The target was an Asp23 family protein (cell envelope-related function) from Pseudonocardiales, possibly a single domain of it.

Target sequence: MGAADRDPADGADPTEFAEVVARAVTEHPAVARLDGGPHGVIATHLPGRRVVGVRALERGEPVEVGVVLRWGHSLPRVADELRERVRAVAGHVPVDVTITGVTAPTEETDGSGHPS

Starting nanobody (VHH), numbered sequentially along the chain: DVQLVESGGGLVNPGGSLRLSCAASGRTLSTYSTGWFRQAPGKEREFVVAITPNEIIVDAVSLEGRFTISRDNAKNTVYLQINSLRPEDTAVYYCASGGRAPLPDLVREDFYDYWGQGTLVTVSS

Backbone model:
């Protein structure tokens, strides 16, 4: 679901596909946020902008996602669940999940940005 | 009515870091998109980075990932973390809030309904 009243276009447009993948990832309850990694390389590069934390230019091609996970979850299990979610929207393609960090318990409980 | 107040600007050495804040009243930022723009002396205002309510982030390619956005829903505040500062990052930085839109619209100034007054960042040469 996009944040605006406008209908998001289906994934034929590279921006729209990357948005669909990003949404599938951020809806997982263990995901605290998307993250482009230490060098910001996990992104969809579009003219003049990037969608951060998702490399998903075209359906049928490999997808890469970078995430920070909430503490208290099995990392291998969450990674498998994320791959399943991404494949549900991207098709039967390789999906690389990079876990760039895990939140601290106090970070999740003190209301600092993006506790979800 | 909606007000956005930026803070955190100042003078910093090249290679340094700064965190800017954008505190909002009259609008719950977690349900709207928030963007950061900047205007260097003599230049047009340009897009830096934005975050959607569902936490999708879009940034400008030219900034090489040096600008990171985050949102603190409890404080109704959005932050801009600026790393590896360069003299060309000297600008007035503006926070802006807009409604629901597809990701391509996040880079456009006319998407945003409300703007802060800006905070000046000066990177010494």
């Amino acid at each position: 679901m996009g944040a605006a009243d406008r209908d998001p276009a289906d994934g034929a447009d590279p921006t729209e596909f990357a948005e669909v993948v990003a949404r599938a990832v951020t809806e997982h309850p263990a995901v605290a946020r998307l993250d482009g990694g230490p060098h910001g390389v996990i992104a969809t590069h579009l003219p003049g902008r990037r969608v951060v934390g998702v490399r998903a230019l075209e359906r049928g091609e490999p997808v890469e996602v970078g995430v920070v996970l909430r503490w208290g979850h099995s990392l291998p299990r969450v990674a498998d669940e994320l791959r399943e979610r991404v494949r549900a929207v991207a098709g039967h393609v390789p999906v690389d999940v990079t876990i760039t960090g895990v939140t601290a318990p106090t970070e999740e409980t003190d209301g600092s940005g993006h506790p979800s | 009515d909606v007000q956005l107040v930026e803070s955190g600007g100042g003078l910093v050495n090249p290679g340094g870091s700064l965190r800017l804040s954008c505190a909002a009243s009259g609008r719950t930022l977690s349900t709207y998109s928030t963007g950061w723009f900047r205007q260097a002396p003599g230049k047009e205002r340009e897009f830096v980075v934005a975050i959607t309510p569902n936490e999708i982030i879009v940034d400008a390619v030219s900034l090489e990932g040096r600008f990171t956005i985050s949102r603190d829903n409890a404080k109704n505040t959005v932050y801009l973390q600026i790393n590896s500062l360069r003299p060309e990052d000297t600008a007035v930085y503006y926070c802006a809030s807009g409604g629901r839109a597809p990701l391509p619209d996040l880079v456009r100034e006319d998407f945003y309904d409300y703007w802060g007054q800006g905070t000046l960042v000066t990177v010494s040469s």

All structures and effects on binding described here were computed, and none has been tested experimentally.

## Round 1: positions 59, 104 and 107

Relative to the starting design, D59->Y in CDR2 with P104->T and V107->Q in CDR3 weakened the predicted association. Binder D59 had formed a salt bridge and a backbone hydrogen bond with target R50, while binder P104 and V107 had rested against target R49. Tyrosine removed the charge needed for that bridge, but the variant could not be placed reliably, and the three effects could not be separated.

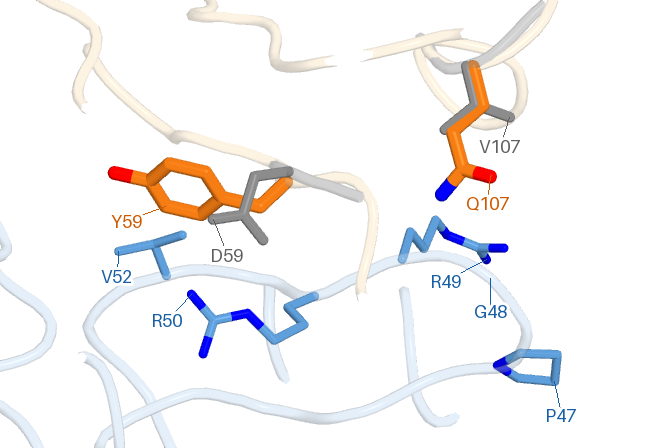
D59->Y and V107->Q overlaid on the earlier pose near target R49, R50 and V52, with old side chains in gray, new ones in orange and target residues in blue. These views use one predicted model apiece and draw its polar contacts as dashes; the discussion ignores those that don't recur across predictions.

## Round 2: positions 53, 57 and 103

With P53->L and I57->L in CDR2 and L103->Y in CDR3, the binder was predicted to underperform the running best, still the starting design. Binder I57 had paired its backbone with target V52, L103 had lain against target T15 and E19, and P53 had made no consistent contact. No dependable pose emerged to show which change mattered.

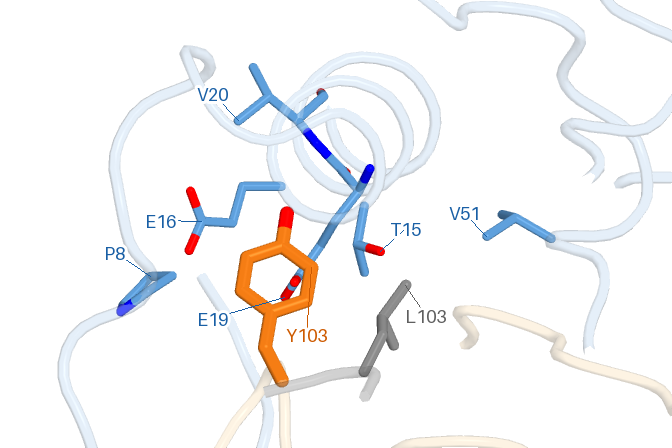
L103->Y overlaid on the earlier pose near target T15, E19 and V51.

## Round 3: positions 99 and 104

The CDR3 pair G99->S and P104->R improved modeled target engagement and became the running best. Position 99 made no lasting contact either way. At 104, proline's packing against target T15 and R49 gave way to a salt bridge between arginine and target D13. The pose also shifted, and binder framework residue V61 gained a backbone hydrogen bond to target G48. The charge pair plausibly helped, although serine may have contributed indirectly.

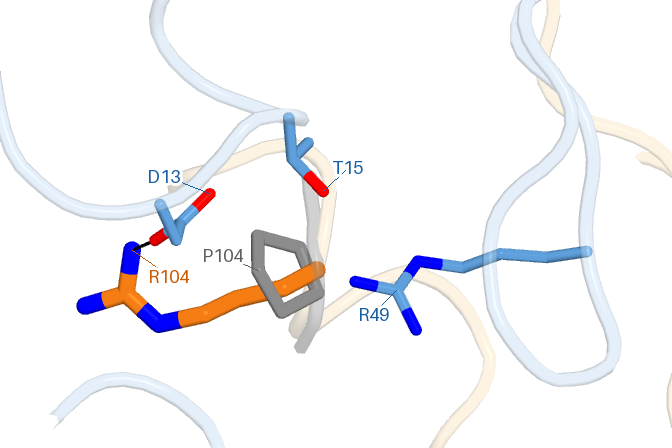
P104->R beside target D13, T15 and R49.

## Round 4: position 104

Against the running best, the R104->N variant lost on predicted affinity. The shorter, neutral asparagine hydrogen-bonded to target R49 and packed against it, but the bridge to target D13 disappeared, as did the bond from binder V61 to target G48. This suggested that a long, positive side chain suited the position at this stage, and R104 was kept.

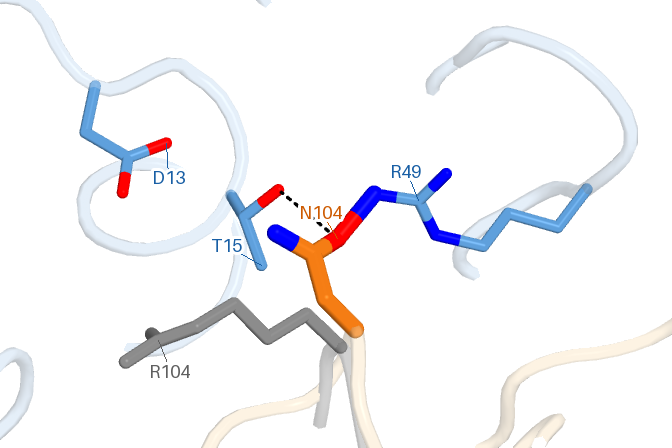
R104->N beside target D13, T15 and R49.

## Round 5: positions 57, 59 and 103

For the variant carrying I57->W, D59->Y and L103->F, predicted binding fell far below the running best. Aromatic rings replaced the two binder residues that paired with the target's R50–V52 strand, along with the leucine touching target E19 and V51. Crowding and the missing negative charge were both possible causes, but the model settled on no reliable arrangement.

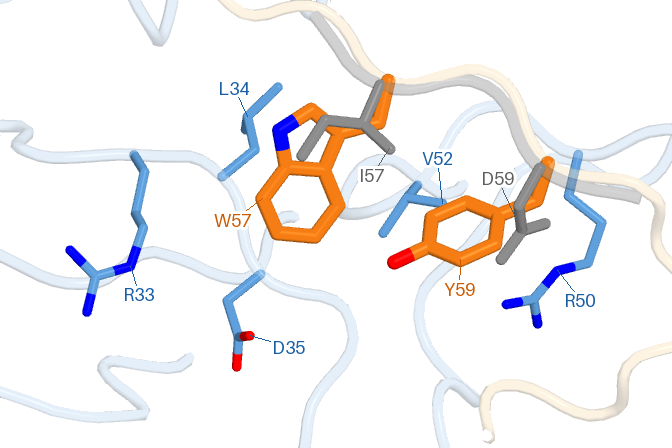
D59->Y and I57->W overlaid on the earlier pose near target R33, L34, R50 and V52.

## Round 6: position 59

D59->I rendered the binder much less potent at binding in the predictions, leaving its placement uncertain. Aspartate had combined a backbone hydrogen bond and a salt bridge to target R50 with packing against target V52. Isoleucine favors strands and could in principle pack against valine, so the result pointed to the lost carboxylate.

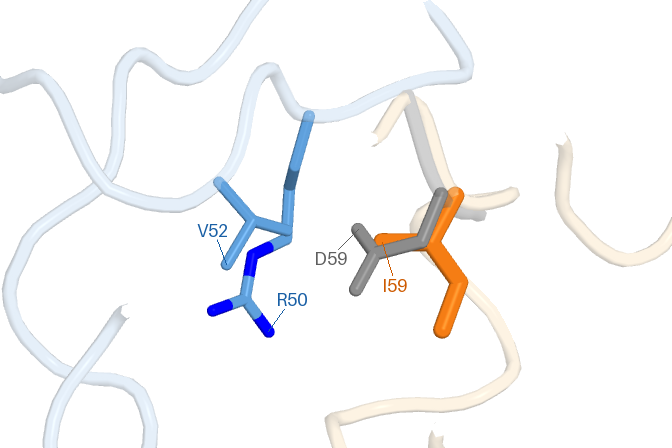
D59->I beside target R50 and V52.

## Round 7: positions 56, 57 and 103

Relative to the running best, I56->V, I57->D and L103->I greatly weakened the computed association. Valine shortened the binder side chain resting on target A22, aspartate put a charge where isoleucine had met nonpolar target V52, and isoleucine reshaped the contact with target E19 and V51. The aspartate seemed the harshest change chemically, but no trustworthy pose or separate test confirmed this.

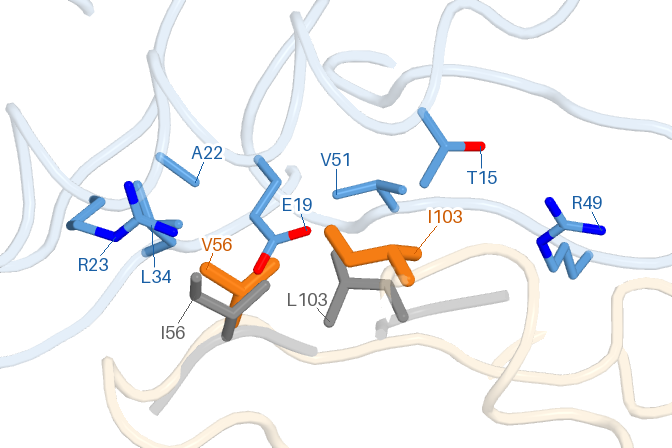
L103->I and I56->V among target E19, A22, R23 and V51.

## Round 8: positions 54 and 56

With N54->G and I56->F in CDR2, the binder was expected to underperform the running best by a wide margin. Binder N54 had only grazed R23 and T26 on a target helix, where I56 had sat against A22. A rigid ring might have fitted that surface poorly, or glycine might have loosened the loop. The pose was too uncertain to decide.

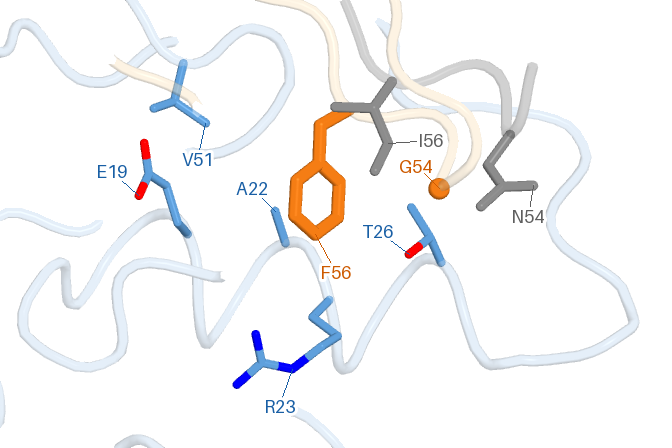
I56->F and N54->G near target E19, A22, R23 and T26.

## Round 9: position 57

The modeled effect of I57->P was improved target engagement, and the substitution was carried forward. Proline kept the packing and a backbone hydrogen bond with target V52 and added contact with target L34. Because proline has no amide hydrogen, that bond presumably used its carbonyl. The compact, nonpolar ring apparently suited this spot well enough to offset the loss of the bond between binder V61 and target G48.

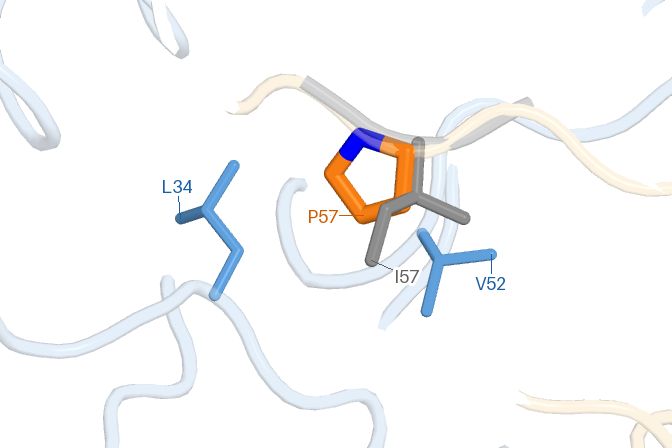
I57->P beside target L34 and V52.

## Round 10: position 59

Against the running best, the D59->Y variant lost heavily on predicted affinity and had no well-defined pose. Tested alone, the tyrosine from rounds 1 and 5 was thus enough to disrupt the modeled complex. Like isoleucine, it could not form aspartate's salt bridge with target R50, which supported a need for negative charge here.

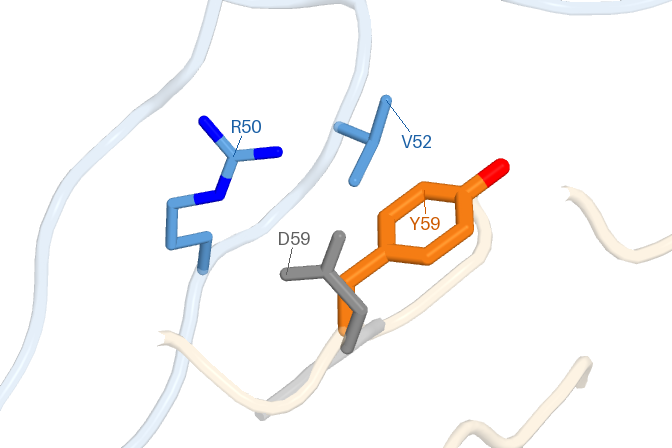
D59->Y overlaid on the earlier pose near target R50 and V52.

## Round 11: position 54

The N54->D variant's computed binding surpassed the running best, which it replaced. Asparagine had by then been packing against target R23 and making a hydrogen bond to target T26 that involved the backbone. The nearly identical shape of aspartate preserved both, and its charge added a salt bridge to R23. That probably outweighed the new proximity of binder R100 to the equally positive R23.

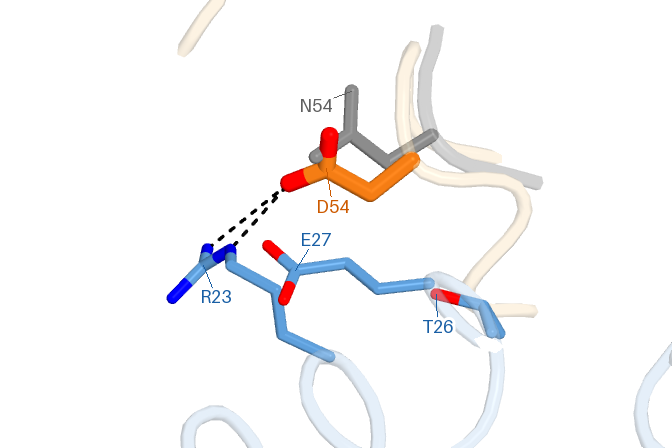
N54->D beside target R23, T26 and E27.

## Round 12: positions 54 and 102

D54->G together with P102->V in CDR3 rendered the binder far less potent in modeled binding. Glycine removed the side chain that had bridged to target R23, while binder P102 had only brushed target E19. Both substitutions could also have made their loops more flexible. With no credible pose, neither could be singled out.

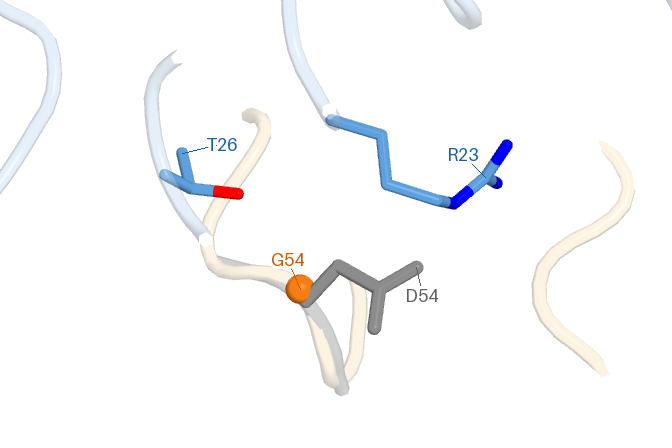
D54->G overlaid on the earlier pose near target R23 and T26.

## Round 13: positions 55, 56 and 57

Relative to the running best, E55->G, I56->M and P57->I in CDR2 greatly strengthened the predicted association, and all three were carried forward. Binder E55 had only skimmed target T26 and A32–L34, whereas glycine formed a backbone hydrogen bond with L34, perhaps because it let the loop approach more closely. Flexible M56 extended the packing on target A22 and R23 to T26. The restored I57 kept the pairing with target V52 and touched target R33 instead of L34.

Binder I51 and framework S70 also came to rest against target R33. The gain came even though binder D54 lost its bonds to target R23 and T26, and binder D72 approached the like-charged target E107. The substitutions may have worked as a set, since proline had earlier been favored over isoleucine at 57.

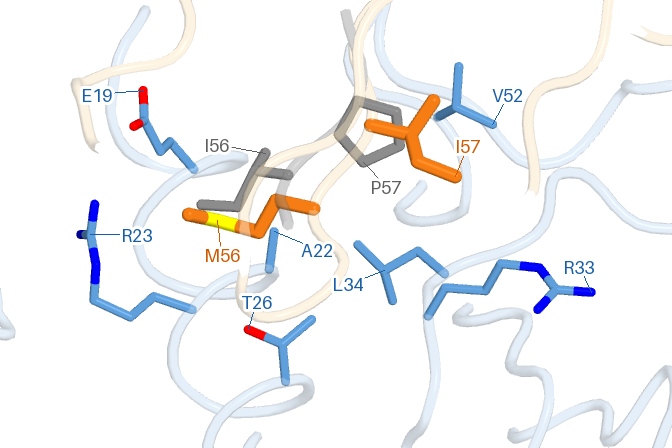
I56->M and P57->I among target A22, R23, T26, R33, L34 and V52.

## Round 14: positions 55, 59 and 104

With G55->K, D59->G and R104->K, the binder was predicted to underperform the running best severely and could not be positioned reliably. Lysine added bulk where binder G55 had bonded to target L34, and glycine removed the bridge to target R50. Binder R104 by now only grazed target R49, so its conservative replacement seemed the least likely cause, though none was isolated.

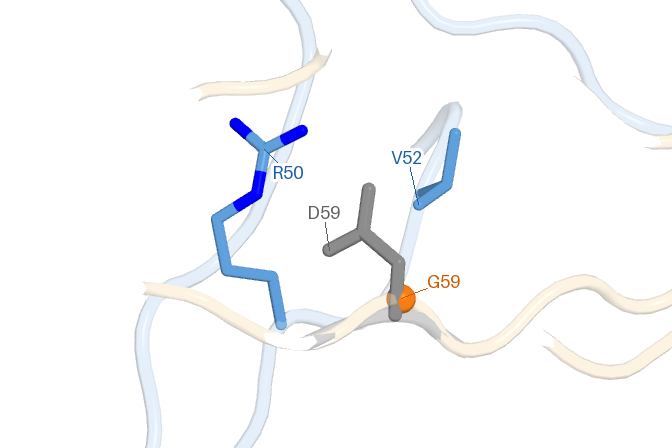
D59->G overlaid on the earlier pose near target R50 and V52.

## Round 15: position 57

The computed effect of I57->F was sharply reduced target engagement. Isoleucine had fitted against target R33 and V52. Phenylalanine, in a shifted pose, instead packed against target V68, T100 and G101 and made backbone bonds to target T100 and V102. Binder I51, G55 and M56 lost their respective contacts with target R33, L34 and T26, suggesting that the ring was too large for the original site.

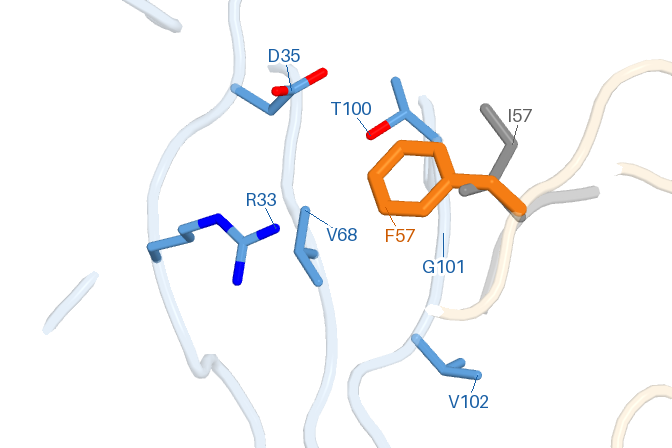
I57->F near target V68, T100, G101 and V102, with the old binder overlaid on the new pose.

## Round 16: position 103

Against the running best, the L103->Y variant lost substantially on predicted affinity. Leucine had packed against target E19 and V51, with a backbone hydrogen bond to E19. Tyrosine instead hydrogen-bonded to target R23, and the pose moved. Binder D54 regained its salt bridge, but binder M56 left target R23 and T26, and I51 left target R33. The new polar contacts apparently could not replace that packing.

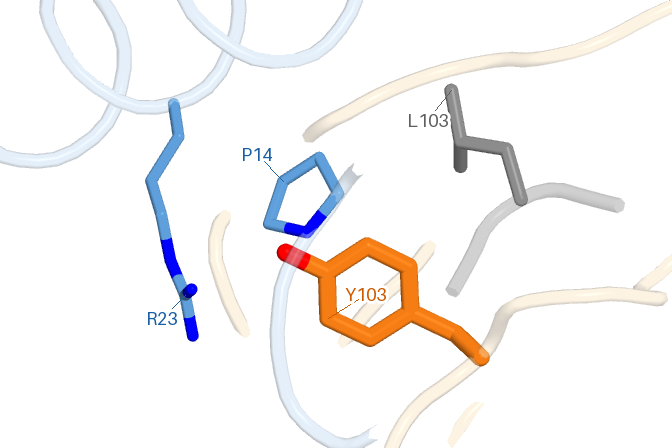
L103->Y near target P14 and R23, with the old binder overlaid on the new pose.

## Round 17: positions 55 and 107

For the G55->Q and V107->D variant, modeled binding fell well short of the running best. Glutamine bonded to the backbone of target A32 in place of glycine's bond to L34. Aspartate hardly reached target R49, where valine had packed, despite their opposite charges. Binder D54 recovered its bonds to target R23 and T26, and M56 touched target E19, but M56 lost target T26, and both I51 and I57 lost target R33. Either substitution could have been responsible.

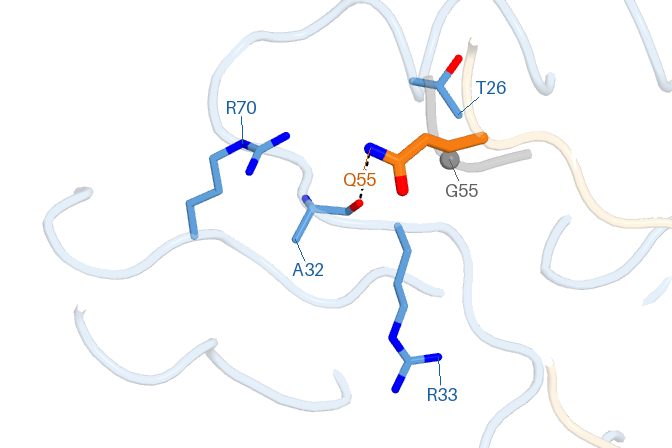
G55->Q beside target T26, A32, R33 and R70.

## The resulting design and what the target favored

The round 13 design was the best overall, with a confidently modeled interface and far stronger predicted binding than the start. It carried N54->D, E55->G, I56->M, G99->S and P104->R.

Final sequence: DVQLVESGGGLVNPGGSLRLSCAASGRTLSTYSTGWFRQAPGKEREFVVAITPDGMIVDAVSLEGRFTISRDNAKNTVYLQINSLRPEDTAVYYCASGSRAPLRDLVREDFYDYWGQGTLVTVSS

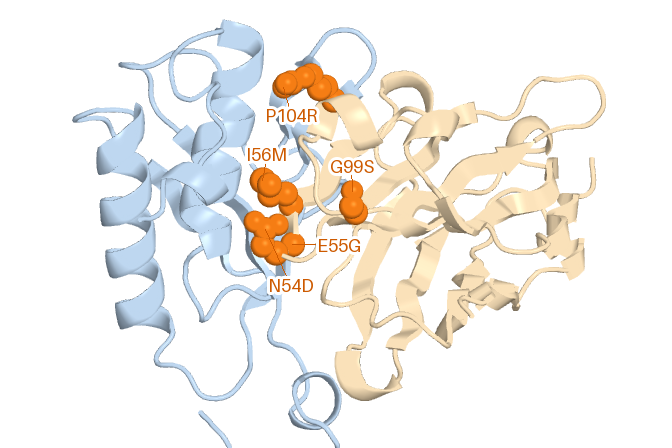
The whole final complex, with the target in pale blue, the binder in pale orange and side chains that differ from the start as orange spheres.

The predictions favored a CDR2 whose backbone paired with target L34, V52 and R50 through binder positions 55, 57 and 59. They favored aspartate at 59, facing target R50, and a modest nonpolar side chain at 57, either proline or isoleucine depending on its neighbors. Glycine at 55 and methionine at 56, against the target helix, were favored together with I57. In CDR3, leucine at 103 suited target E19 and V51.

Supporting contacts, not tested individually, came from binder V58, V61 and V107 against target R49, I51 and S70 against target R33, and framework residues 72–74 against target E107. D54 and R104 were favored when they formed salt bridges, but neither bridge persisted in the final model.

The predictions argued against neutral replacements at 59, aromatic rings at 57 or 103 and, less directly, long side chains at 55. They also disfavored gaining a salt bridge or hydrogen bond at the expense of packing around target T26 and R33.